Stepwise redesign of a minibinder against a Treponema tetratricopeptide repeat protein

The target is a tetratricopeptide repeat protein from Treponema, and the sequence used here may be only one domain of it. Repeats of this family are built from paired helices and commonly serve as surfaces for binding other proteins. The binder is a minibinder of 77 residues. Structures and outcomes alike are computed here; no binding effect described below has been measured.

Target sequence: MPSDLKKVFDKNKTPDGFIKTADSPIASLTPEQKVILNRKGNMLFNEGDIQNAKRLFITTGYSDGLTRVGDVYQKEGDILSALRFYLLAHNKAKTEQMYKKIADTVSFYLKQKD

Starting binder sequence: DERPPLPADPEERQRFIERAAHIILKHELGIDPDRDPEDLEDAEEVLARVLEGLGEITREELIAAVAAVVRRVLRRQ

The two are predicted to dock like this:
């Protein structure tokens, strides 16, 4: 288990000028702006820069991009992060599939204790 | 067969199922490992009552309980 990676937040890498999205331009983004940002996010994702890609996908609400970020977390075994991104993507098929799998696993463990 | 049944009240019943699911998620699947001891105050009793009624808990009830627990865990993060 990568104990040095249990701290998923990197305090040394946090940008000093990070601005909250509370007064975010998300509500003011045009469809054309979303296309540009999503293309940039896809390029970053394909280059392996998942952190910046996911920030862009969160900003635009790009369901397909957010789902792909969730798939990365699922492959790493980070179930909570995967579910977080599937929920952000509004991908009911993915979230329901995961809830069912988790529930079946819980049921299996409960039956073993019985 | 002589273990106490799940509560008759639907909301209490759901909370017992959710607590049992949370216990399993934490101890077997490693989800929410640093949570409040309050969740453990009656874990043995909760599991015993859920196990007694296990054959009557529907898959849909368990899925709903898991979804509720996971969403609460995600909200805390």
């Amino acid at each position: 288990m990568p104990s040095d990676l249990k701290k998923v937040f990197d305090k040394n890498k946090t940008p000093d000028g990070f601005i909250k999205t509370a007064d975010s331009p998300i509500a003011s983004l045009t469809p054309e702006q979303k296309v540009i940002l999503n293309r940039k996010g896809n390029m970053l994702f394909n280059e392996g820069d998942i952190q910046n890609a996911k920030r862009l996908f969160i900003t635009t609400g790009y369901s397909d991009g957010l789902t792909r970020v969730g798939d990365v977390y699922q492959k790493e075994g980070d179930i909570l992060s995967a579910l977080r991104f599937y929920l952000l993507a509004h991908n009911k098929a993915k979230t329901e599939q995961m809830y069912k799998k988790i529930a079946d696993t819980v049921s299996f463990y409960l039956k073993q204790k019985d | 067969d002589e273990r106490p049944p799940l509560p008759a009240d639907p909301e209490e019943r759901q909370r017992f199922i959710e607590r049992a699911a949370h216990i399993i998620l934490k101890h077997e699947l490693g989800i929410d490992p640093d949570r409040d001891p309050e969740d453990l105050e009656d874990a043995e009793e909760v599991l015993a009552r859920v196990l007694e009624g296990l054959g009557e808990i529907t898959r849909e009830e368990l899925i709903a309980a898991v979804a509720a627990v996971v969403r609460r865990v995600l909200r805390r993060q």

The site lies towards the end of the target chain. It is formed by helical residues between Ile79 and Lys111, with the short tail that follows, up to Asp114. Much of it is greasy (Leu80, Leu83, Ala103, Val106, Leu110), two tyrosines (Tyr99 and Tyr109) add aromatic surface, and charges are scattered around it, among them Arg84, Lys100, Asp104 and Lys111. The starting binder meets this surface mainly with two of its helices. From helix 1, Ile24, Leu25, Glu28 and Leu29 face the stretch from Thr105 to Lys113. From helix 3, Arg59, Leu62, Ile63, Val66, Ala67, Val70, Val73 and Leu74 run along Ala103, Tyr99 and Leu80. Between them, Leu51 and Leu54 reach Leu110 and its neighbours. In each round below, swaps are made on the template, meaning the best design so far.

Round 1. The swap is L25N, in helix 1 of the binder. Leu25 rests against the target's Val106. With asparagine there, the design is far less likely to bind, by the model, and the template stays as it was. No dependable placement of Asn25 on the target emerges, so there are no new contacts to read. The likely reason is polarity: an amide is a poor substitute for a greasy side chain beside valine.

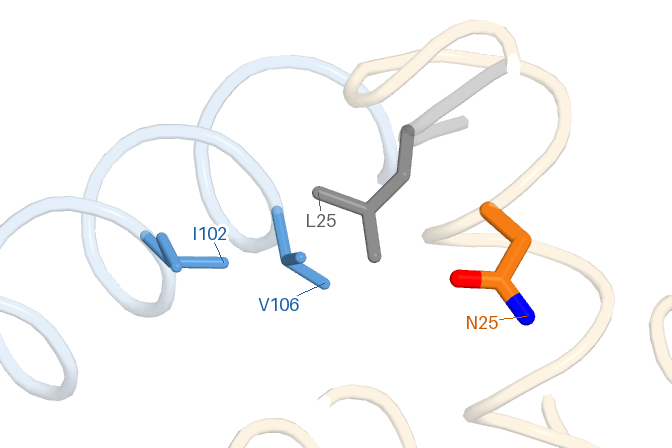
L25N in close-up, with the old side chain in gray, the new one in orange and the target's Ile102 and Val106 in blue. Each close-up shows one of several predicted models, with close polar atoms joined by dashes; the description keeps to bonds found in a majority of the models.

Round 2. Three swaps come together: R3P+P4L+L62M. Arg3 and Pro4 sit in the binder's leading loop and make no lasting contact with the target, while Leu62, in helix 3, lies against Ala103, Val106 and Ser107. The triple variant outperforms the template in silico and becomes the new template. Met62 keeps Ala103 and Val106 but gives up Ser107, and the two loop residues still touch nothing steadily. These contacts do not explain the gain, and it cannot be assigned to any one swap.

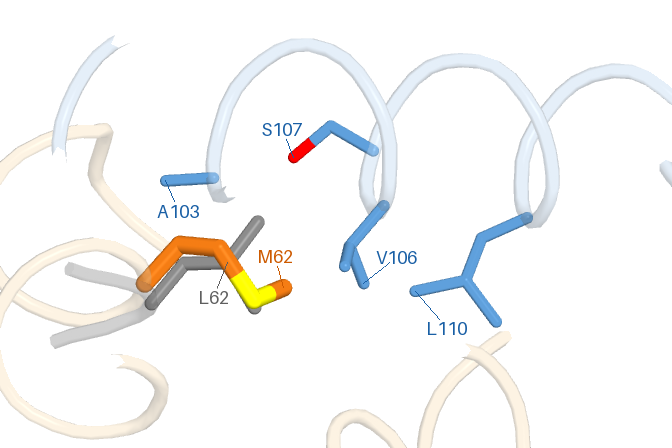
L62M in close-up, with the target's Ala103, Val106, Ser107 and Leu110.

Round 3. The combination is I24Y+A67M+R71V. Ile24, in helix 1, packs against Val106, Tyr109 and Leu110 of the target; in helix 3, Ala67 sits on Tyr99 and Arg71 only grazes Leu87 and Tyr99. By the model, this variant is far less likely to bind, so it is dropped. The prediction gives no trustworthy pose for any of the three new residues. Added bulk at positions 24 and 67 may be hard to fit, but the round does not show which swap does the harm.

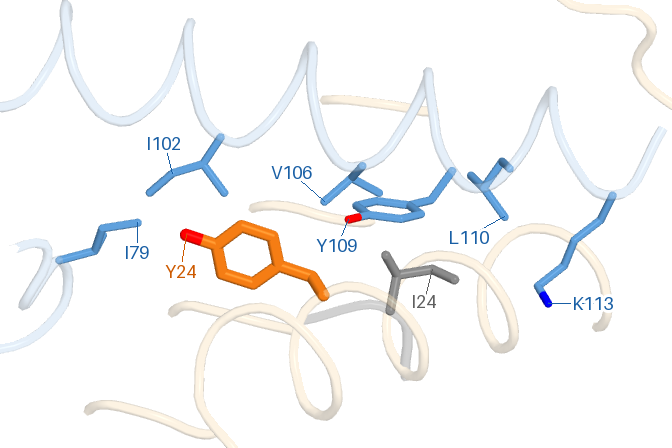
I24Y in close-up, the variant laid onto the earlier design's pose, with the target's Ile79, Ile102, Val106, Tyr109, Leu110 and Lys113.

Round 4. A single swap, R59N, falls at the binder's Arg59 in helix 3. This arginine forms a salt bridge with the target's Asp104 and lies along Lys100. The asparagine variant underperforms the template in silico by a wide margin, and Arg59 is kept. Again the model does not commit to a bound arrangement. Asparagine carries no charge, so the lost pairing with Asp104 is the probable cause.

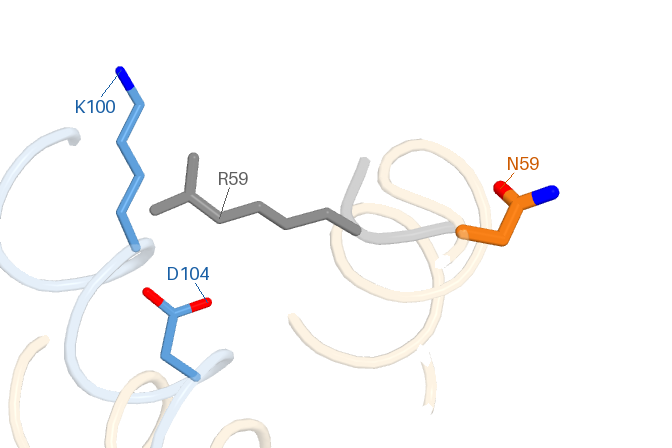
R59N in close-up, the variant laid onto the earlier design's pose, with the target's Lys100 and Asp104.

Round 5. L51W+A67W+V73A changes three contact residues at once. Leu51, in helix 2, packs on Leu110 and Lys113; Ala67 and Val73, in helix 3, cover Tyr99 and Leu80 respectively. The result is far less likely to bind, by the model, and the template does not change. No reliable contacts can be given for the new side chains. Two large tryptophans and a shortened valine could each upset the packing, and nothing here separates them.

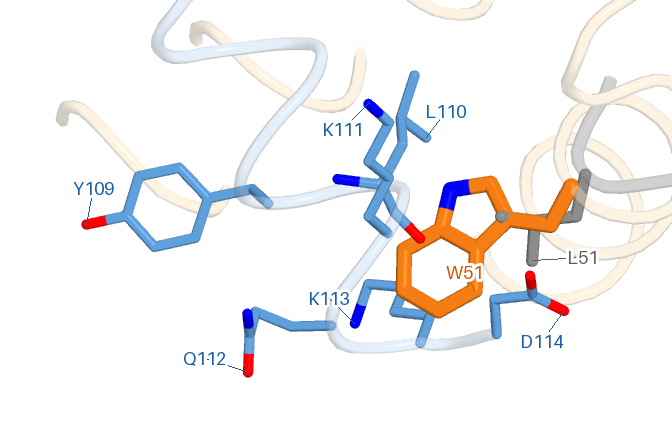
L51W in close-up, the variant laid onto the earlier design's pose, with the target's Tyr109, Leu110, Lys111, Gln112, Lys113 and Asp114.

Round 6. The swap is I23L, in helix 1, where Ile23 has no steady contact with the target. Leucine at this position is more likely to bind, by the model, and is carried forward. Leu23 makes no steady contact either; the only gain is elsewhere, where the binder's Leu51 now meets Asp114. Isoleucine and leucine are equal in size and greasiness, and the contacts say little about why the prediction improves.

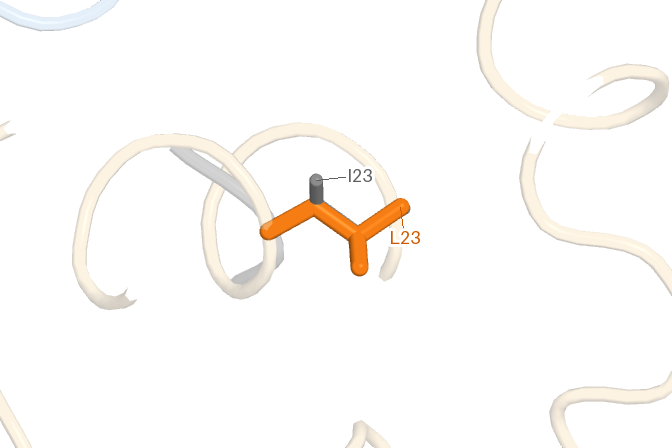
I23L in close-up; no target residue is close enough to be drawn.

Round 7. D36N alters a loop residue of the binder that stands clear of the target. The swap removes a negative charge. In silico the variant outperforms the template, and it takes over that role. Asn36 still touches nothing, but the whole binder shifts on the target. Leu4 now packs on Leu110 and Lys111, and Phe16 on Leu110, while Ile24 lets go of Tyr109, Leu110 and Lys113. The better prediction accompanies this new seating, though how position 36 brings it about is not clear.

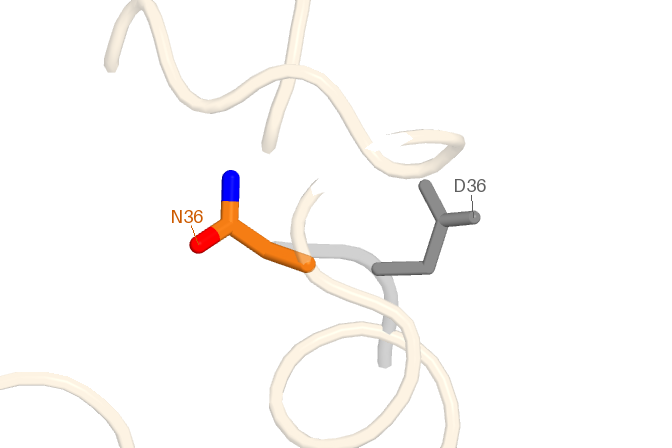
D36N in close-up, the old binder laid onto the new pose; no target residue is close enough to be drawn.

Round 8. The binder's Arg59 is changed again, this time by R59W. In the current pose it holds a salt bridge with Asp104. Tryptophan makes the design far less likely to bind, by the model, so arginine remains. The pose moves, Trp59 settles against the target's Phe9, and the binder's Ile63 loses Ala103. Like asparagine, tryptophan cannot replace the positive charge opposite Asp104, which probably matters more than the aromatic contact gained.

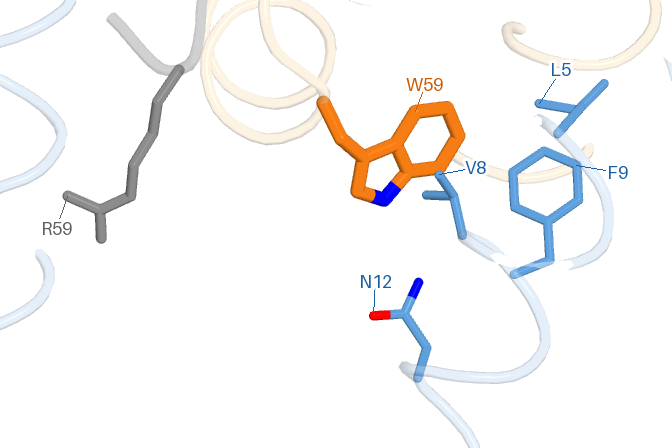
R59W in close-up, the old binder laid onto the new pose, with the target's Leu5, Val8, Phe9 and Asn12.

Round 9. Q77K changes the last residue of the binder, a glutamine that hydrogen-bonds to the target's Arg84. The outcome is level with the template, which is retained. Lys77 leaves Arg84 and lies against Leu80 instead. One modest contact seems to be exchanged for another at the end of the chain.

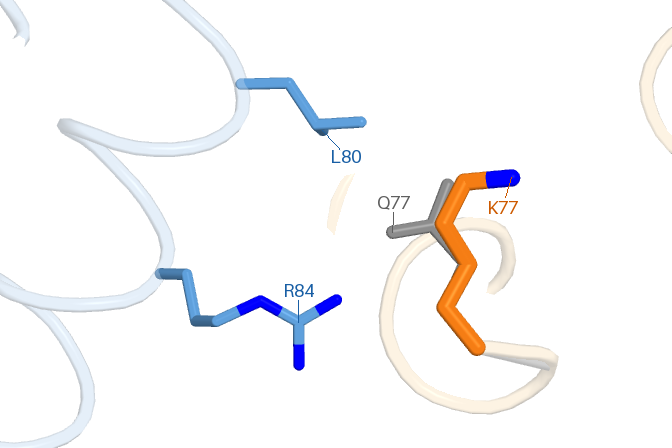
Q77K in close-up, with the target's Leu80 and Arg84.

Round 10. The swap R19Q is in helix 1. Arg19 is well connected: it pairs with Asp114, hydrogen-bonds to the backbone of Tyr109 and packs on Leu110. Even so, the model sees no real difference between variant and template, and the arginine stays. Gln19 has only light contact with Leu110 and Lys113, and the neighbouring Ala20 loses Leu110. The inference is that the salt bridge with Asp114 adds little to predicted binding.

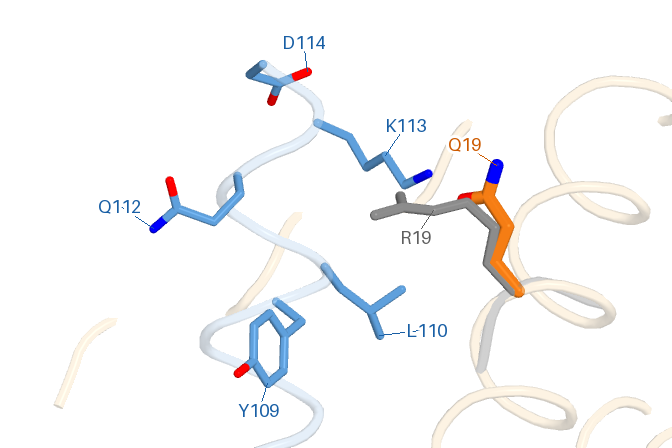
R19Q in close-up, with the target's Tyr109, Leu110, Gln112, Lys113 and Asp114.

Round 11. R71P places a proline within helix 3, where Arg71 just brushes Tyr99. The variant is far less likely to bind, by the model, and is set aside. Pro71 touches Tyr99 as faintly as before; nearby, Leu74 gains Leu83 but Val73 loses Leu80. Since the direct contact hardly changes, the likelier cause is proline's well-known tendency to disrupt helices.

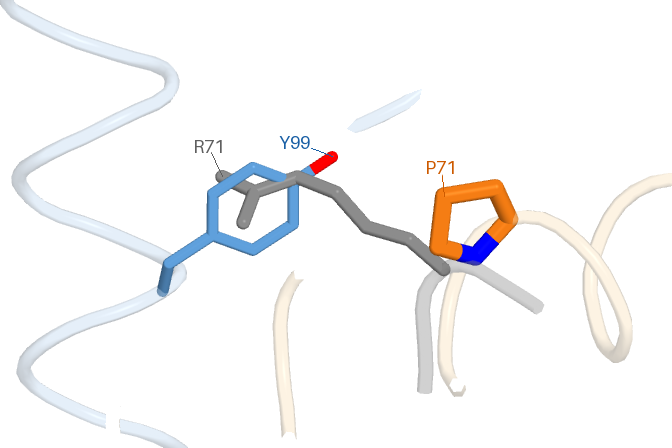
R71P in close-up, the old binder laid onto the new pose, with the target's Tyr99.

Round 12. In L29I, a helix 1 leucine with faint contacts to Ile79, Leu80, Leu83 and Ile102 gives way to isoleucine. Predicted binding is essentially unchanged, and the template stands. Ile29 packs more definitely on Leu80. The two side chains have the same size and greasy character, which probably explains the even result.

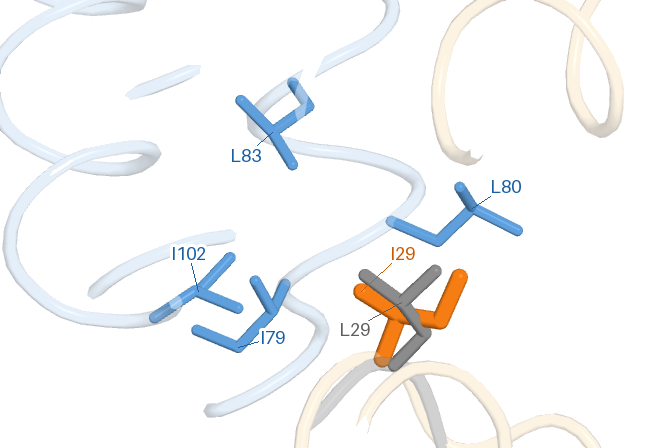
L29I in close-up, with the target's Ile79, Leu80, Leu83 and Ile102.

Round 13. L4I tests the same exchange in the leading loop, where Leu4 packs on Leu110 and Lys111. The model places the variant on a par with the template, and Leu4 is kept. Ile4 holds Lys111 but trades Leu110 for Ser107. A greasy residue of equal size appears to serve here in either shape.

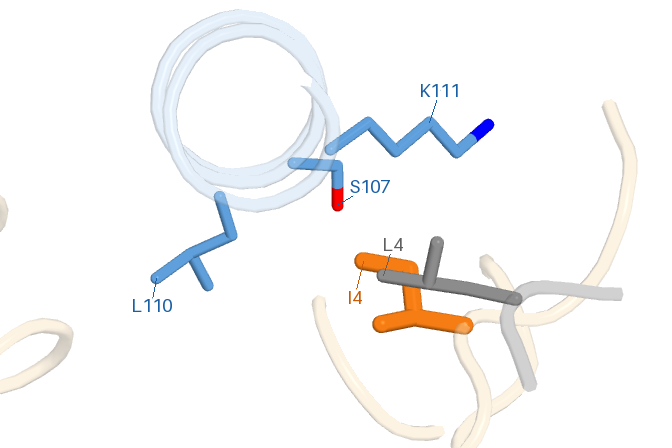
L4I in close-up, with the target's Ser107, Leu110 and Lys111.

Round 14. L23F returns to position 23 in helix 1. In the present pose Leu23 does reach the target, packing on Val106, Tyr109 and Leu110. Phenylalanine neither helps nor hurts in silico, so the template is unaltered. Phe23 keeps Val106 and Tyr109 and takes up Thr105 in place of Leu110. The position seems to accept a larger, aromatic side chain so long as it is greasy.

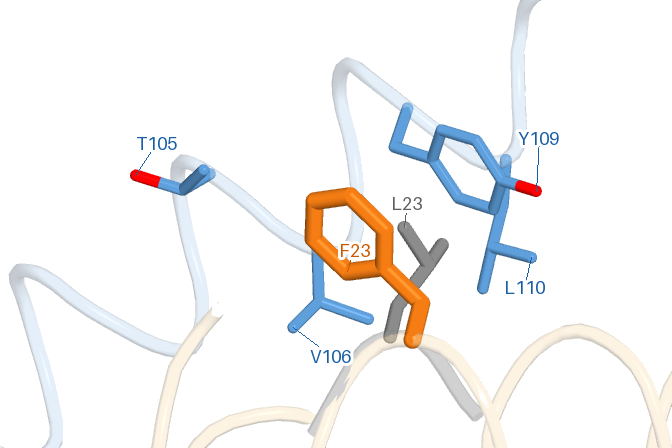
L23F in close-up, with the target's Thr105, Val106, Tyr109 and Leu110.

Round 15. Q77N shortens the side chain at the binder's last position, where Gln77 hydrogen-bonds to Arg84. Once more there is no meaningful change, and glutamine remains. A hydrogen bond to Arg84 persists, now made by the backbone of Asn77. That may be why the shorter side chain costs nothing.

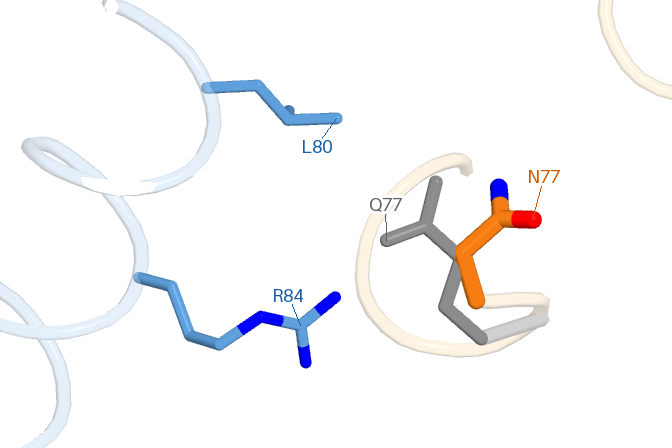
Q77N in close-up, with the target's Leu80 and Arg84.

Round 16. F16M+A67Q+V73Q joins one swap in helix 1 to two in helix 3. Phe16 packs on Leu110, Ala67 on Tyr99 and Val73 on Leu80. The combination underperforms the template in silico by a large margin and goes no further. The pose shifts: Met16 has no steady contact, Gln67 stays on Tyr99 and Gln73 scarcely meets Leu80. Leu4 loses Leu110 and Lys111, while Ile24 and Leu25 gain contacts. Weaker greasy packing is a plausible cause, but the three swaps cannot be told apart.

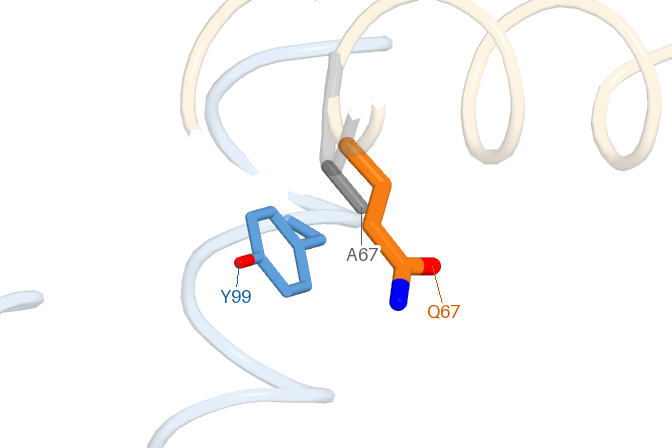
A67Q in close-up, with the target's Tyr99.

Round 17. F16Y keeps the aromatic ring of Phe16, which lies against Leu110, and adds a hydroxyl group. The variant is about as likely to bind as the template, by the model, and is not adopted. Tyr16 still packs on Leu110, although the distant Gln77 loses its hydrogen bond to Arg84. Keeping the ring probably keeps what matters here.

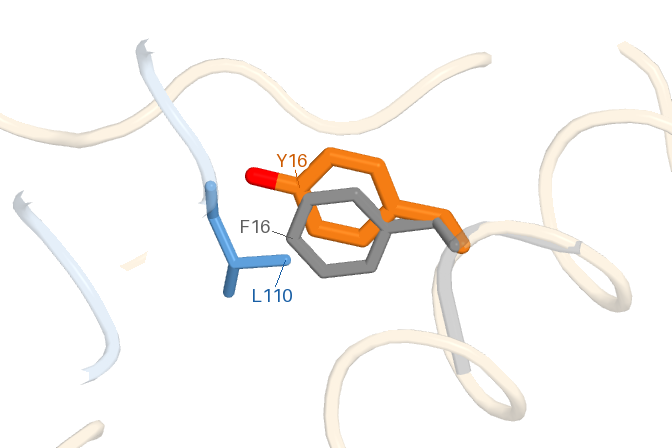
F16Y in close-up, with the target's Leu110.

Round 18. A67R puts a long, charged side chain where the small Ala67 packs on Tyr99. The prediction barely moves, and alanine is retained. Arg67 still lies on Tyr99 and adds a salt bridge with the target's Glu96, while Leu74 gains Leu83. The opposite charge of Glu96 may help to accommodate the larger residue, but the extra contacts bring no predicted advantage.

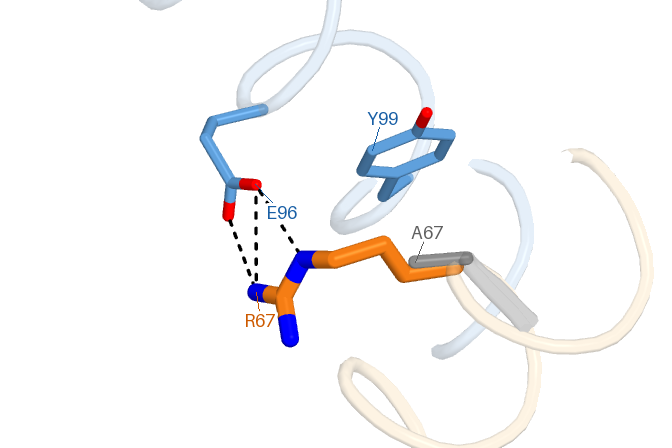
A67R in close-up, with the target's Glu96 and Tyr99.

Round 19. The swaps are E2M+L23I+I63V. Glu2, in the leading loop, barely reaches Lys111; Leu23 packs on Val106, Tyr109 and Leu110; Ile63, in helix 3, packs on Lys100 and Ala103. Together they leave predicted binding about where it was, and the template is kept. All three new residues hold the same contacts as the old ones, and Arg59 additionally packs on Lys100. The preserved contacts fit the even outcome, though opposing small effects could be hidden in the combination.

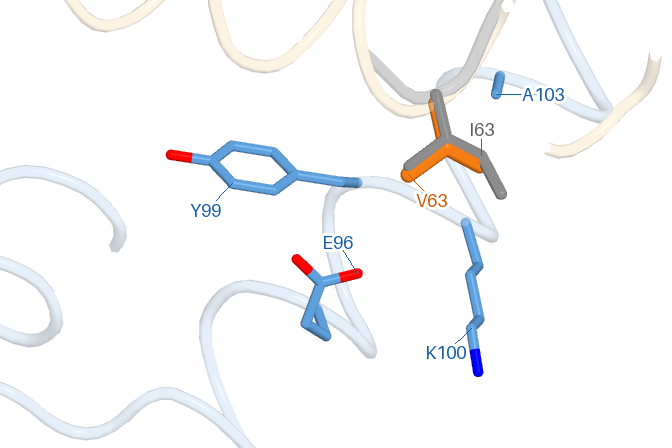
I63V in close-up, with the target's Glu96, Tyr99, Lys100 and Ala103.

The best design overall is the template set in round 7. It carries R3P+P4L+L62M+I23L+D36N, and by the model it is far more likely to bind than the starting binder.

Final binder sequence: DEPLPLPADPEERQRFIERAAHLILKHELGIDPDRNPEDLEDAEEVLARVLEGLGEITREEMIAAVAAVVRRVLRRQ

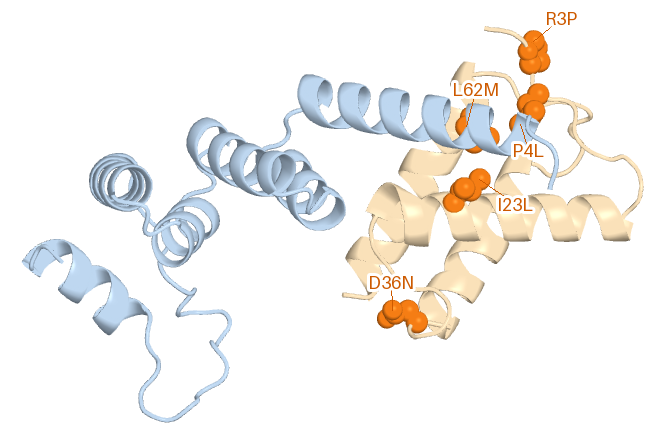
The whole final complex, with the target in pale blue, the binder in pale orange and the side chains that differ from the start as orange spheres.

What this target wants, as far as the predictions show, is a greasy binder surface with one well-placed positive charge. The clearest requirement is arginine at position 59, facing Asp104: asparagine and tryptophan each fail there alone. Position 25 favors a greasy residue over asparagine, even though Leu25 is not among the main contacts of the final pose.

Around Val106, Tyr109 and Leu110, the predictions favor greasy side chains at positions 4, 16 and 23. Their exact shape matters less: isoleucine serves at 4, tyrosine at 16 and phenylalanine at 23. Leucine at 23 helped when it was introduced, but a later return to isoleucine, alongside two other swaps, cost nothing, so its advantage depends on context or is small. In helix 3, residues 62, 63, 66 and 70 cover Ala103 and Tyr99; methionine at 62 and valine at 63 are compatible with good predictions, though each was tried only in company.

Position 67 accepts arginine, so size alone does not rule out a swap there. The failures that included methionine, tryptophan or glutamine at 67 also changed other residues. The same doubt covers tyrosine at 24, tryptophan at 51, and alanine or glutamine at 73, which are best tested singly. Proline at 71, inside helix 3, is to be avoided. Positions 19 and 77 look forgiving, even where a polar contact is lost. Finally, D36N shows that a residue away from the interface can accompany a better predicted seating, so the search need not stop at the residues that touch the target.